Target, a bacterial CSD (cold-shock domain) containing protein: MLTGTVHFFEKDEGYGFITPDDDGQDIFVHFSAIKTEGYKTLVEGQRVEFVVAIGKRGPQAVNVHILQ

Starting binder, a nanobody: EVQLVESGGGVVQPGGSLRLSCAASGFTFSSYYMYWYRQAAGIERELIASISGGGITAYVDSVKGRFTISRDNSENTMYLQMNSLRAEDTGLYYCAKPKYDSRKVFIDDNEDSFVWGQGTLVTVSS

Modelled complex:
Amino acid sequence: MLTGTVHFFEKDEGYGFITPDDDGQDIFVHFSAIKTEGYKTLVEGQRVEFVVAIGKRGPQAVNVHILQ
Amino acid sequence: EVQLVESGGGVVQPGGSLRLSCAASGFTFSSYYMYWYRQAAGIERELIASISGGGITAYVDSVKGRFTISRDNSENTMYLQMNSLRAEDTGLYYCAKPKYDSRKVFIDDNEDSFVWGQGTLVTVSS
């Protein structure tokens, strides 16, 4: 389980990037990976926890939870 | 010039282990995601593991728990430790470096988007 900060999230396109805390290389996130009830979106600067998995196009964040 | 040289392949029995190496040169190794792909006869190359410059790893389900990707940035070398090998793991194993800059972590699965090594053959005899 990793933690990081949302670099940006494009609400209209439903994707964005998370910067992991111990690694400066951003990781792709799709809105479907967000495990929050209701409307699934992220905003720049949000703290998140996640797992990295290999998807169809390479590594991506999955099981994304917003930290409060 | 970017060069990637794989080594460590060979013939092993099912349940055996091999450690693959990828020696990299011609670029700032620590700034790039690196990948292992494999290719069985008659099918497309498949991505099996990735590692970020800082060591964040990911695996496909078929190798998770059996294979370990690692890197030594001071030696410009990536590794793949393969344990509990199965017949279906037989194939050519390639290391790959993305051509795009290190700020992109999501890749287009297009062969033209990578620099490839020549591959090292792993044969798991049944």

The site spans several target strands and their loops. It includes a hydrophobic patch (Leu2, Pro20, Val52, Ala53, Ile54, Pro59), a polar loop from Asp23 to Asp26, and an aromatic surface around Phe28, near Arg57. Numbering is sequential along each chain and follows no antibody scheme. All structures and binding outcomes here come from computational prediction, not measurement.

In the binder's CDR2, Ser50 rests against target Pro59, and Ile56 against target Leu2, Pro20, Asp23 and Val52. Can S50H with I56T be regarded as beneficial for engaging the target?

Prediction: No, the pair is strongly detrimental, and no reliable pose emerges. Threonine probably covers the hydrophobic patch less well, and histidine may crowd Pro59, but their effects cannot be separated.

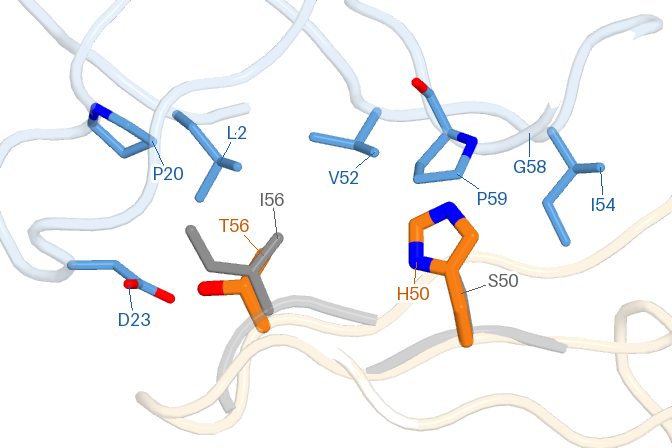
S50H and I56T on the earlier pose, near target Leu2, Pro20, Val52 and Pro59, with old side chains gray, new ones orange and target residues blue. These views use one predicted model apiece and draw its polar contacts as dashes; the description keeps to bonds found in a majority of the models.

The backbone of binder Gly54 hydrogen-bonds to target Asp23. Is the G54S variant affinity-enhancing, affinity-reducing or neutral?

Prediction: Affinity-reducing, with the nanobody's placement uncertain. Glycine may allow a backbone turn that presents this bond and that larger residues adopt less easily.

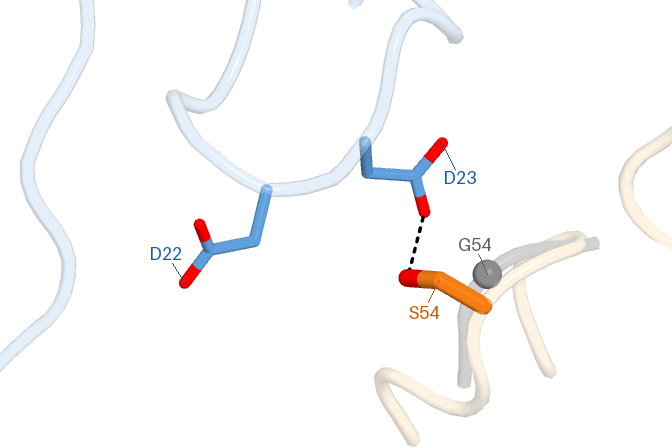
G54S beside target Asp22 and Asp23.

Binder Tyr33, in CDR1, lies against target Gln25 and Pro59. Is binding better after Y33W together with G54D, at the glycine that bonds to target Asp23?

Prediction: No, it is far worse, and the complex cannot be modelled with confidence. Tryptophan may be too bulky, and aspartate would bring a negative charge close to Asp23. Either could be responsible.

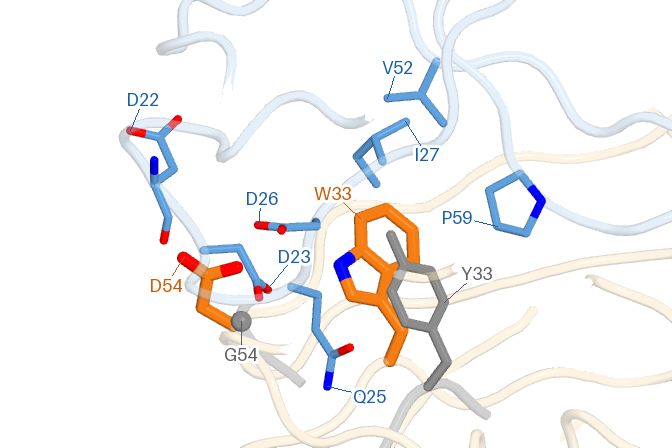
Y33W and G54D with target Asp23, Gln25 and Pro59.

In the binder's CDR3, Phe106 contacts target Phe28 and Arg57, while Ile107 grazes target Arg57 and Gly58. Is binding lost with F106L and I107R?

Prediction: Yes, binding declines, leaving no dependable pose. Leucine offers less surface than the ring, and an arginine at 107 may fit poorly beside Arg57, though neither is tested alone.

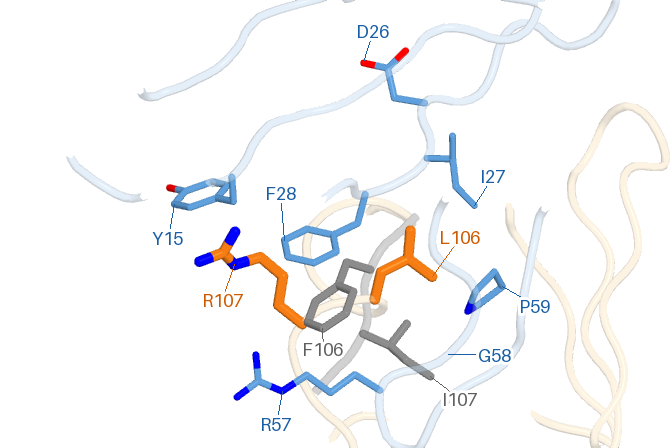
F106L and I107R with target Phe28, Arg57 and Gly58.

Binder Tyr35, in CDR1, leans on target Pro59, and Ser102, in CDR3, brushes target Gln25. Can Y35E with S102Y be considered beneficial?

Prediction: No, it is highly detrimental, and the binding geometry is unresolved. Trading an aromatic ring for a charge beside proline is plausibly costly, and the added bulk at 102 may contribute.

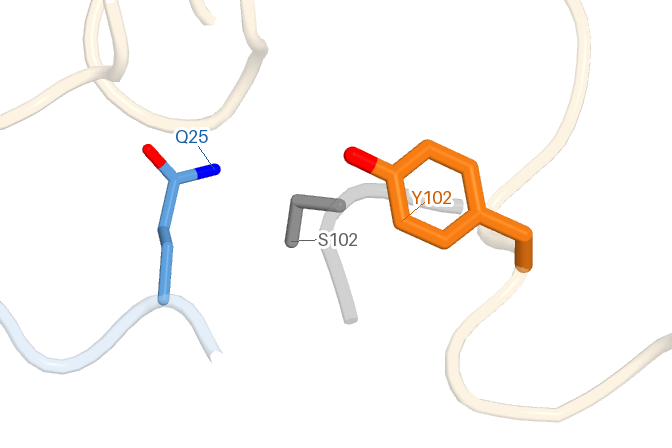
S102Y near target Gln25, laid onto the earlier pose.

Binder Gly53, in CDR2, makes a backbone hydrogen bond to target Gln25. Should G53P be classed as affinity-enhancing, affinity-reducing or neutral?

Prediction: Sharply affinity-reducing, with no trustworthy pose. Proline adds bulk, restricts the backbone and removes its amide hydrogen, any of which could upset a closely fitted turn.

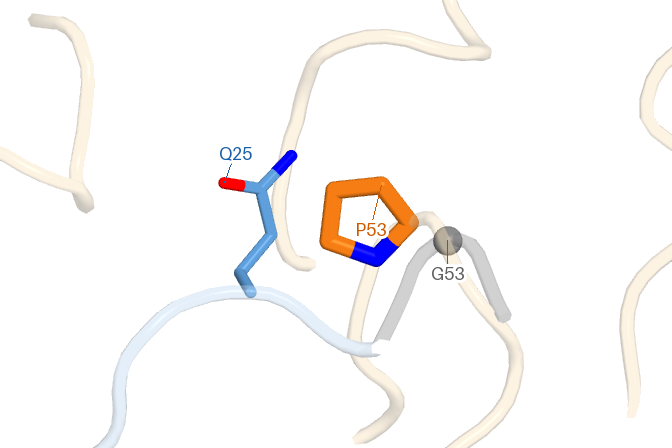
G53P beside target Gln25.

Binder Tyr33 contacts target Gln25 and Pro59, whereas Tyr59, in CDR2, only skims target Ile54. Is binding better after Y33L and Y59F, or not?

Prediction: It is worse, and no clear arrangement appears. Losing the broad ring at 33 seems the likelier cause, since position 59 gives up only a hydroxyl, but the pairing leaves this open.

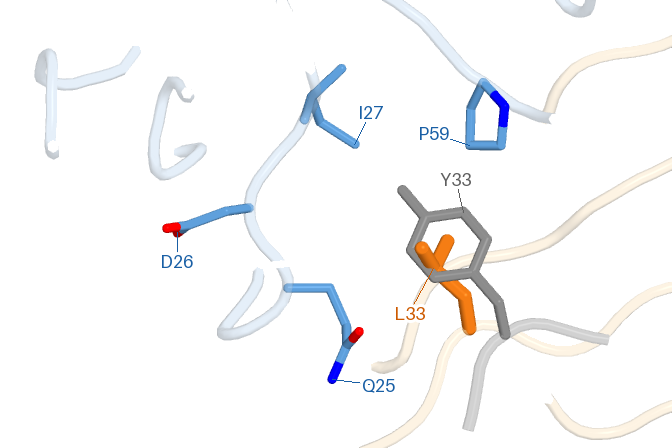
Y33L with target Gln25, Ile27 and Pro59.

Binder Phe106 sits against target Phe28 and Arg57, and Asp109, also in CDR3, just reaches target Lys56. Is binding lost with F106M and D109Y?

Prediction: No, it is roughly preserved. Met106 keeps only a light touch on Arg57, while Tyr109 settles against target Arg57, Gly58 and Pro59, so a gain may offset a loss. The starting design remains the running best.

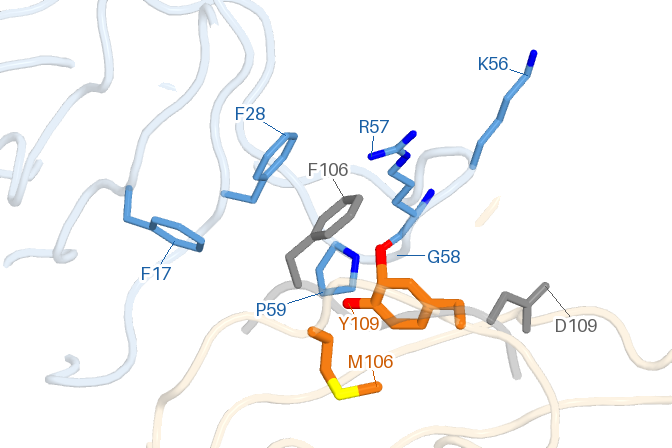
F106M and D109Y with target Phe28, Lys56, Arg57 and Pro59.

Binder Tyr32, in CDR1, grazes target Gln25, and Lys104, in CDR3, has no lasting contact. Can Y32H with K104R be regarded as beneficial?

Prediction: Yes, it is beneficial, and this variant becomes the running best. His32 still only grazes Gln25 and Arg104 finds no steady partner, so the contacts do not explain the gain.

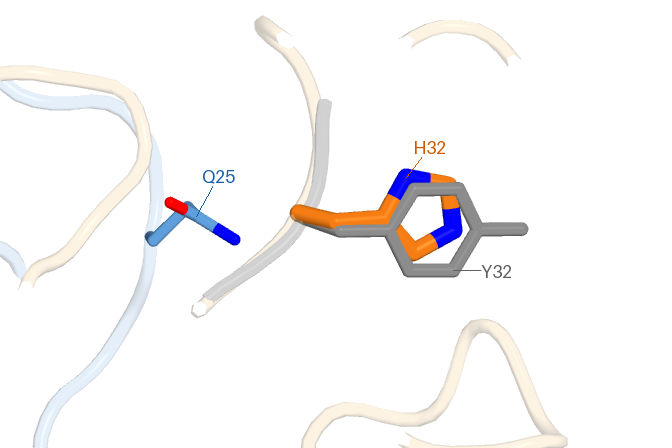
Y32H beside target Gln25.

Binder Ala58, in CDR2, nestles against target Val52, Ala53 and Ile54. Does A58V enhance affinity, reduce it or leave it alone?

Prediction: It reduces affinity greatly, and the nanobody has no convincing placement. Alanine probably fills the available space already, so a branched side chain would push the surfaces apart.

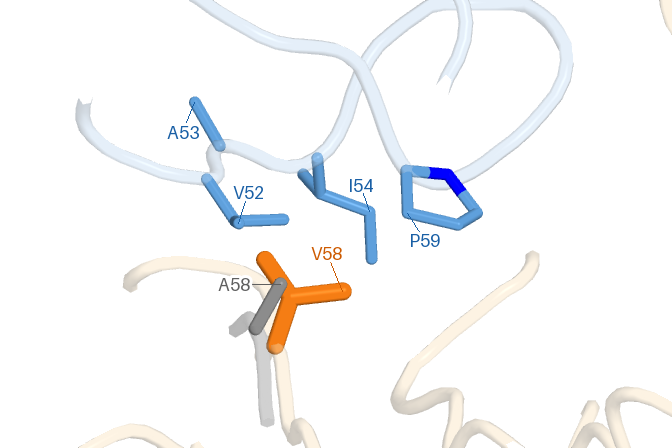
A58V with target Val52, Ala53 and Ile54.

Binder Phe106 meets target Phe28 and Arg57, while Asp108, in the same loop, makes no consistent contact. Is binding better after F106R and D108P?

Prediction: Far better, yes, and both mutations join the running best. Arg106 lies against Phe28 and Arg57 despite the nearby like charge, and Pro108 brushes Arg57. Elsewhere, binder Arg103 gains a backbone-to-backbone hydrogen bond with target Asp26, and binder Arg104 now rests on target Phe8 and Phe17. Proline may shape CDR3 so that its arginines can lie across aromatic rings, but neither mutation can be credited alone.

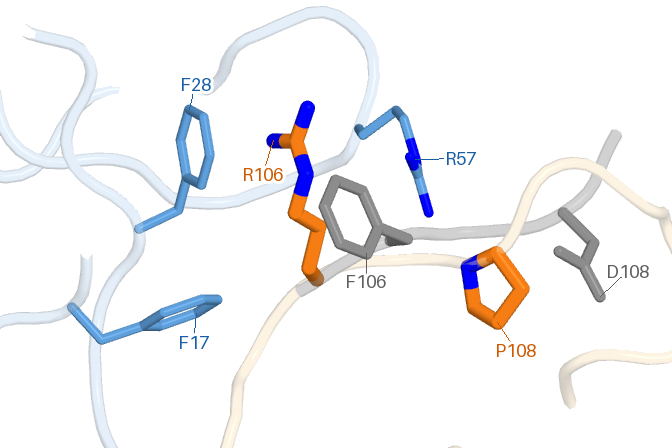
F106R and D108P with target Phe17, Phe28 and Arg57, the old binder laid onto the new pose.

Binder Gly53 still bonds through its backbone to target Gln25. Is binding lost with G53L?

Prediction: Yes, it declines steeply. Leu53 presses against Gln25 in place of the hydrogen bond, and binder Ser102 gains a backbone bond to that residue. Together with the proline variant, this suggests that the turn needs glycine's small size or flexibility.

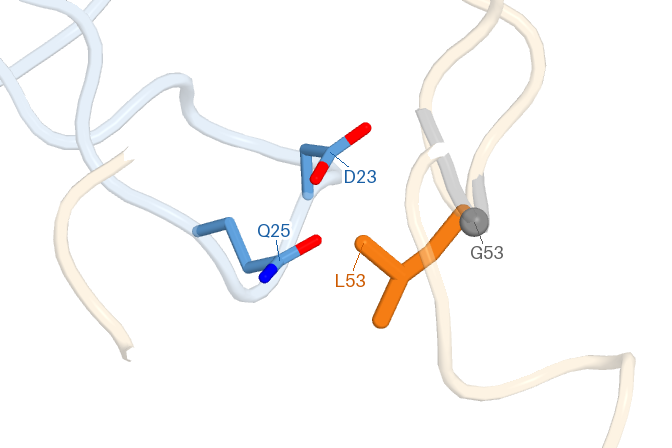
G53L with target Asp23 and Gln25.

Binder Ser102 has only a glancing contact with target Gln25. Can S102F be counted as beneficial?

Prediction: No, it is detrimental. Phe102 touches Gln25 just as lightly, while binder Tyr35 loses its packing with target Pro59, and binder Val105 with target Ile27. The ring may shift the surrounding interface.

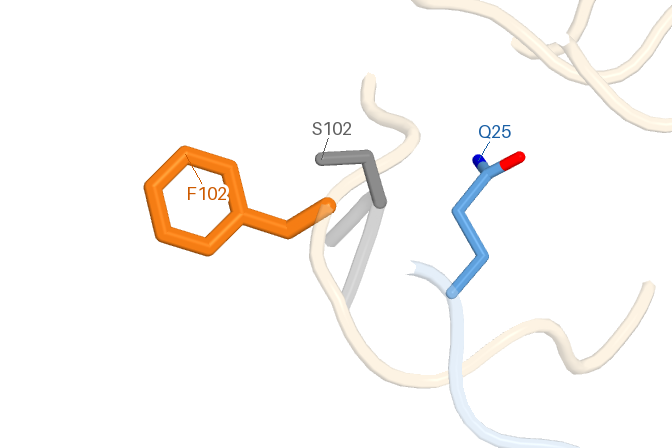
S102F beside target Gln25.

Binder Arg104 lies across target Phe8 and Phe17, and Ser102 skims target Gln25. Is the variant with S102G and R104P affinity-enhancing, affinity-reducing or neutral?

Prediction: Affinity-reducing. Gly102 has no steady contact, and Pro104 meets target Asp26 instead of the rings. Binder Arg103 and Val105 lose their backbone bonds to Asp26, and Val105 its packing with Gln25. The pair probably distorts the stretch of CDR3 that runs along the target.

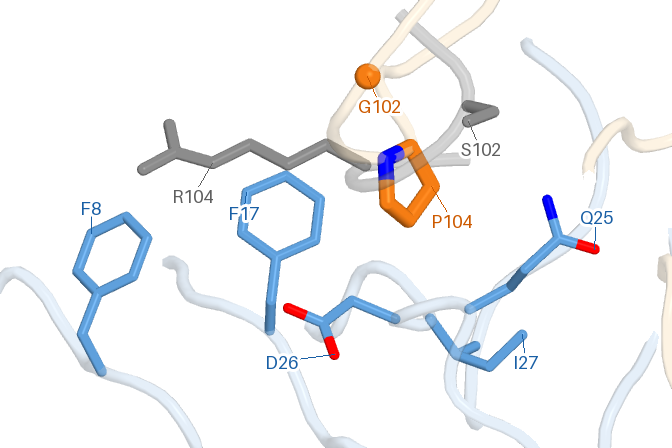
S102G and R104P with target Phe8, Phe17, Gln25 and Asp26.

Binder Ser113, late in CDR3, makes no stable contact with the target. Is binding better after S113M, or not?

Prediction: Better, yes, and the mutation is carried into the running best. Met113 makes no stable contact either, so the interface offers no direct explanation.

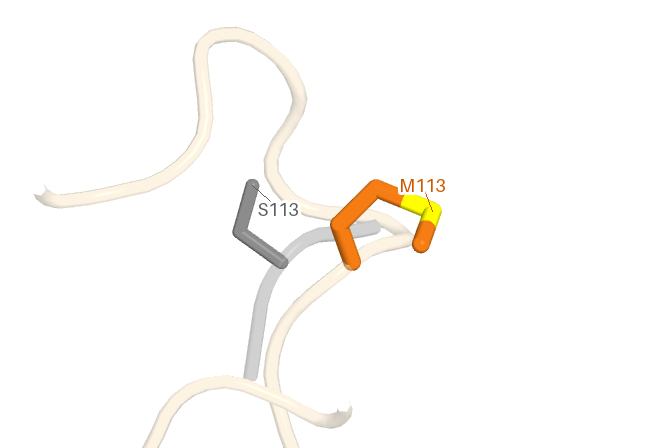
S113M, with no target residue close enough to draw.

Binder Tyr33 contacts target Gln25, Ile27 and Pro59. Binder Arg103 hydrogen-bonds to target Thr19 and holds target Asp26 through packing, a backbone bond and a salt bridge. Is binding lost with Y33V and R103S?

Prediction: Yes, it falls heavily, with no reliable pose. Serine cannot form the salt bridge and valine lacks tyrosine's reach, so both may contribute.

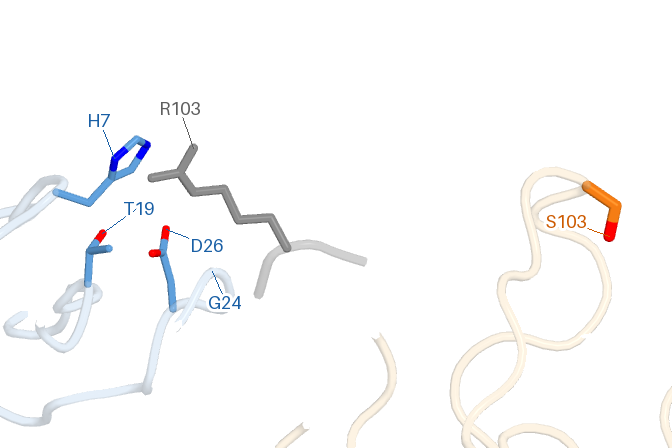
R103S on the earlier pose, near target His7, Thr19 and Asp26.

Binder Thr57, in CDR2, lightly touches target Val52. Can T57K be regarded as beneficial?

Prediction: No, it is essentially inconsequential and is not kept. Lys57 makes the same marginal contact, probably because the side chain points toward solvent.

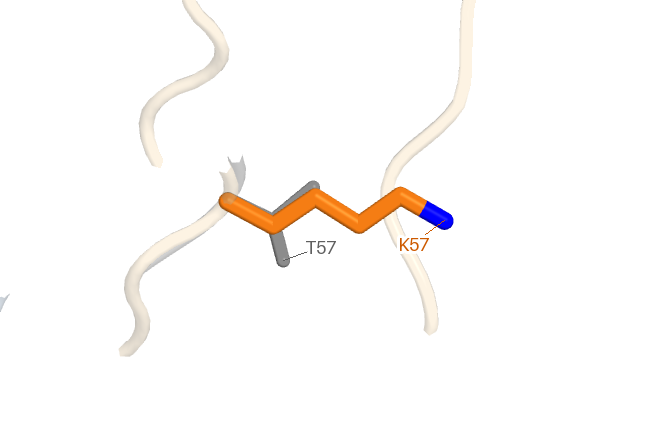
T57K, with no target residue near enough to show.

Binder Ser102 brushes target Gln25, and Arg104 covers target Phe8 and Phe17. Would you class S102A with R104N as affinity-enhancing, affinity-reducing or neutral?

Prediction: Strongly affinity-reducing, and the pose becomes uncertain. Asparagine probably lacks the length and charge to engage the rings, although the loss of serine may also matter.

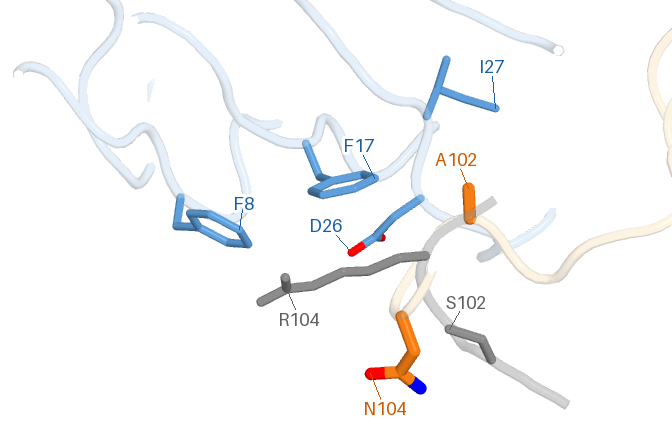
S102A and R104N with target Phe8, Phe17 and Asp26.

The best design overall carries Y32H, K104R, F106R, D108P and S113M. It has a confidently modelled interface and is predicted to bind far better than the start.

Its sequence: EVQLVESGGGVVQPGGSLRLSCAASGFTFSSHYMYWYRQAAGIERELIASISGGGITAYVDSVKGRFTISRDNSENTMYLQMNSLRAEDTGLYYCAKPKYDSRRVRIPDNEDMFVWGQGTLVTVSS

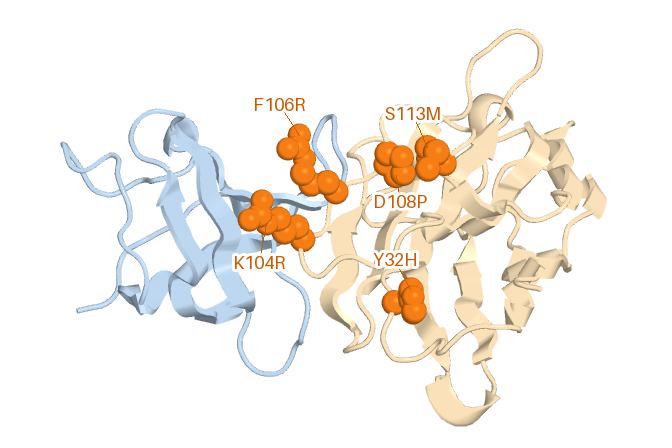
The whole final complex, target pale blue and binder pale orange, with side chains that differ from the start as orange spheres.

The predictions favor a binder that fits the target's hydrophobic patch closely. Binder Ile56 and a small Ala58 sit beside target Val52, framework Leu47 and Val60 cover target Ile54, and Tyr33 and Tyr35 meet target Pro59. At the polar loop, they favor glycines at binder positions 53 and 54, with Ser52 and the Gly54 backbone hydrogen-bonding to target Asp23.

In CDR3, they favor backbone pairing supported by long side chains. Binder Arg103 and Val105 pair with target Asp26, and binder Ile107 with target Arg57, while binder Arg103 and Asp109 form salt bridges to those two residues, respectively. Binder Arg104 and Arg106 together cover target Phe8, Phe17 and Phe28, perhaps helped by binder Pro108. The roles of binder His32 and Met113 remain unexplained.

Single mutations argue against enlarging binder positions 53, 54 and 58 or placing a ring at 102. Paired mutations suggest, less certainly, that replacing Tyr33, Tyr35, Ile56, Arg103 or Arg104 also weakens predicted binding.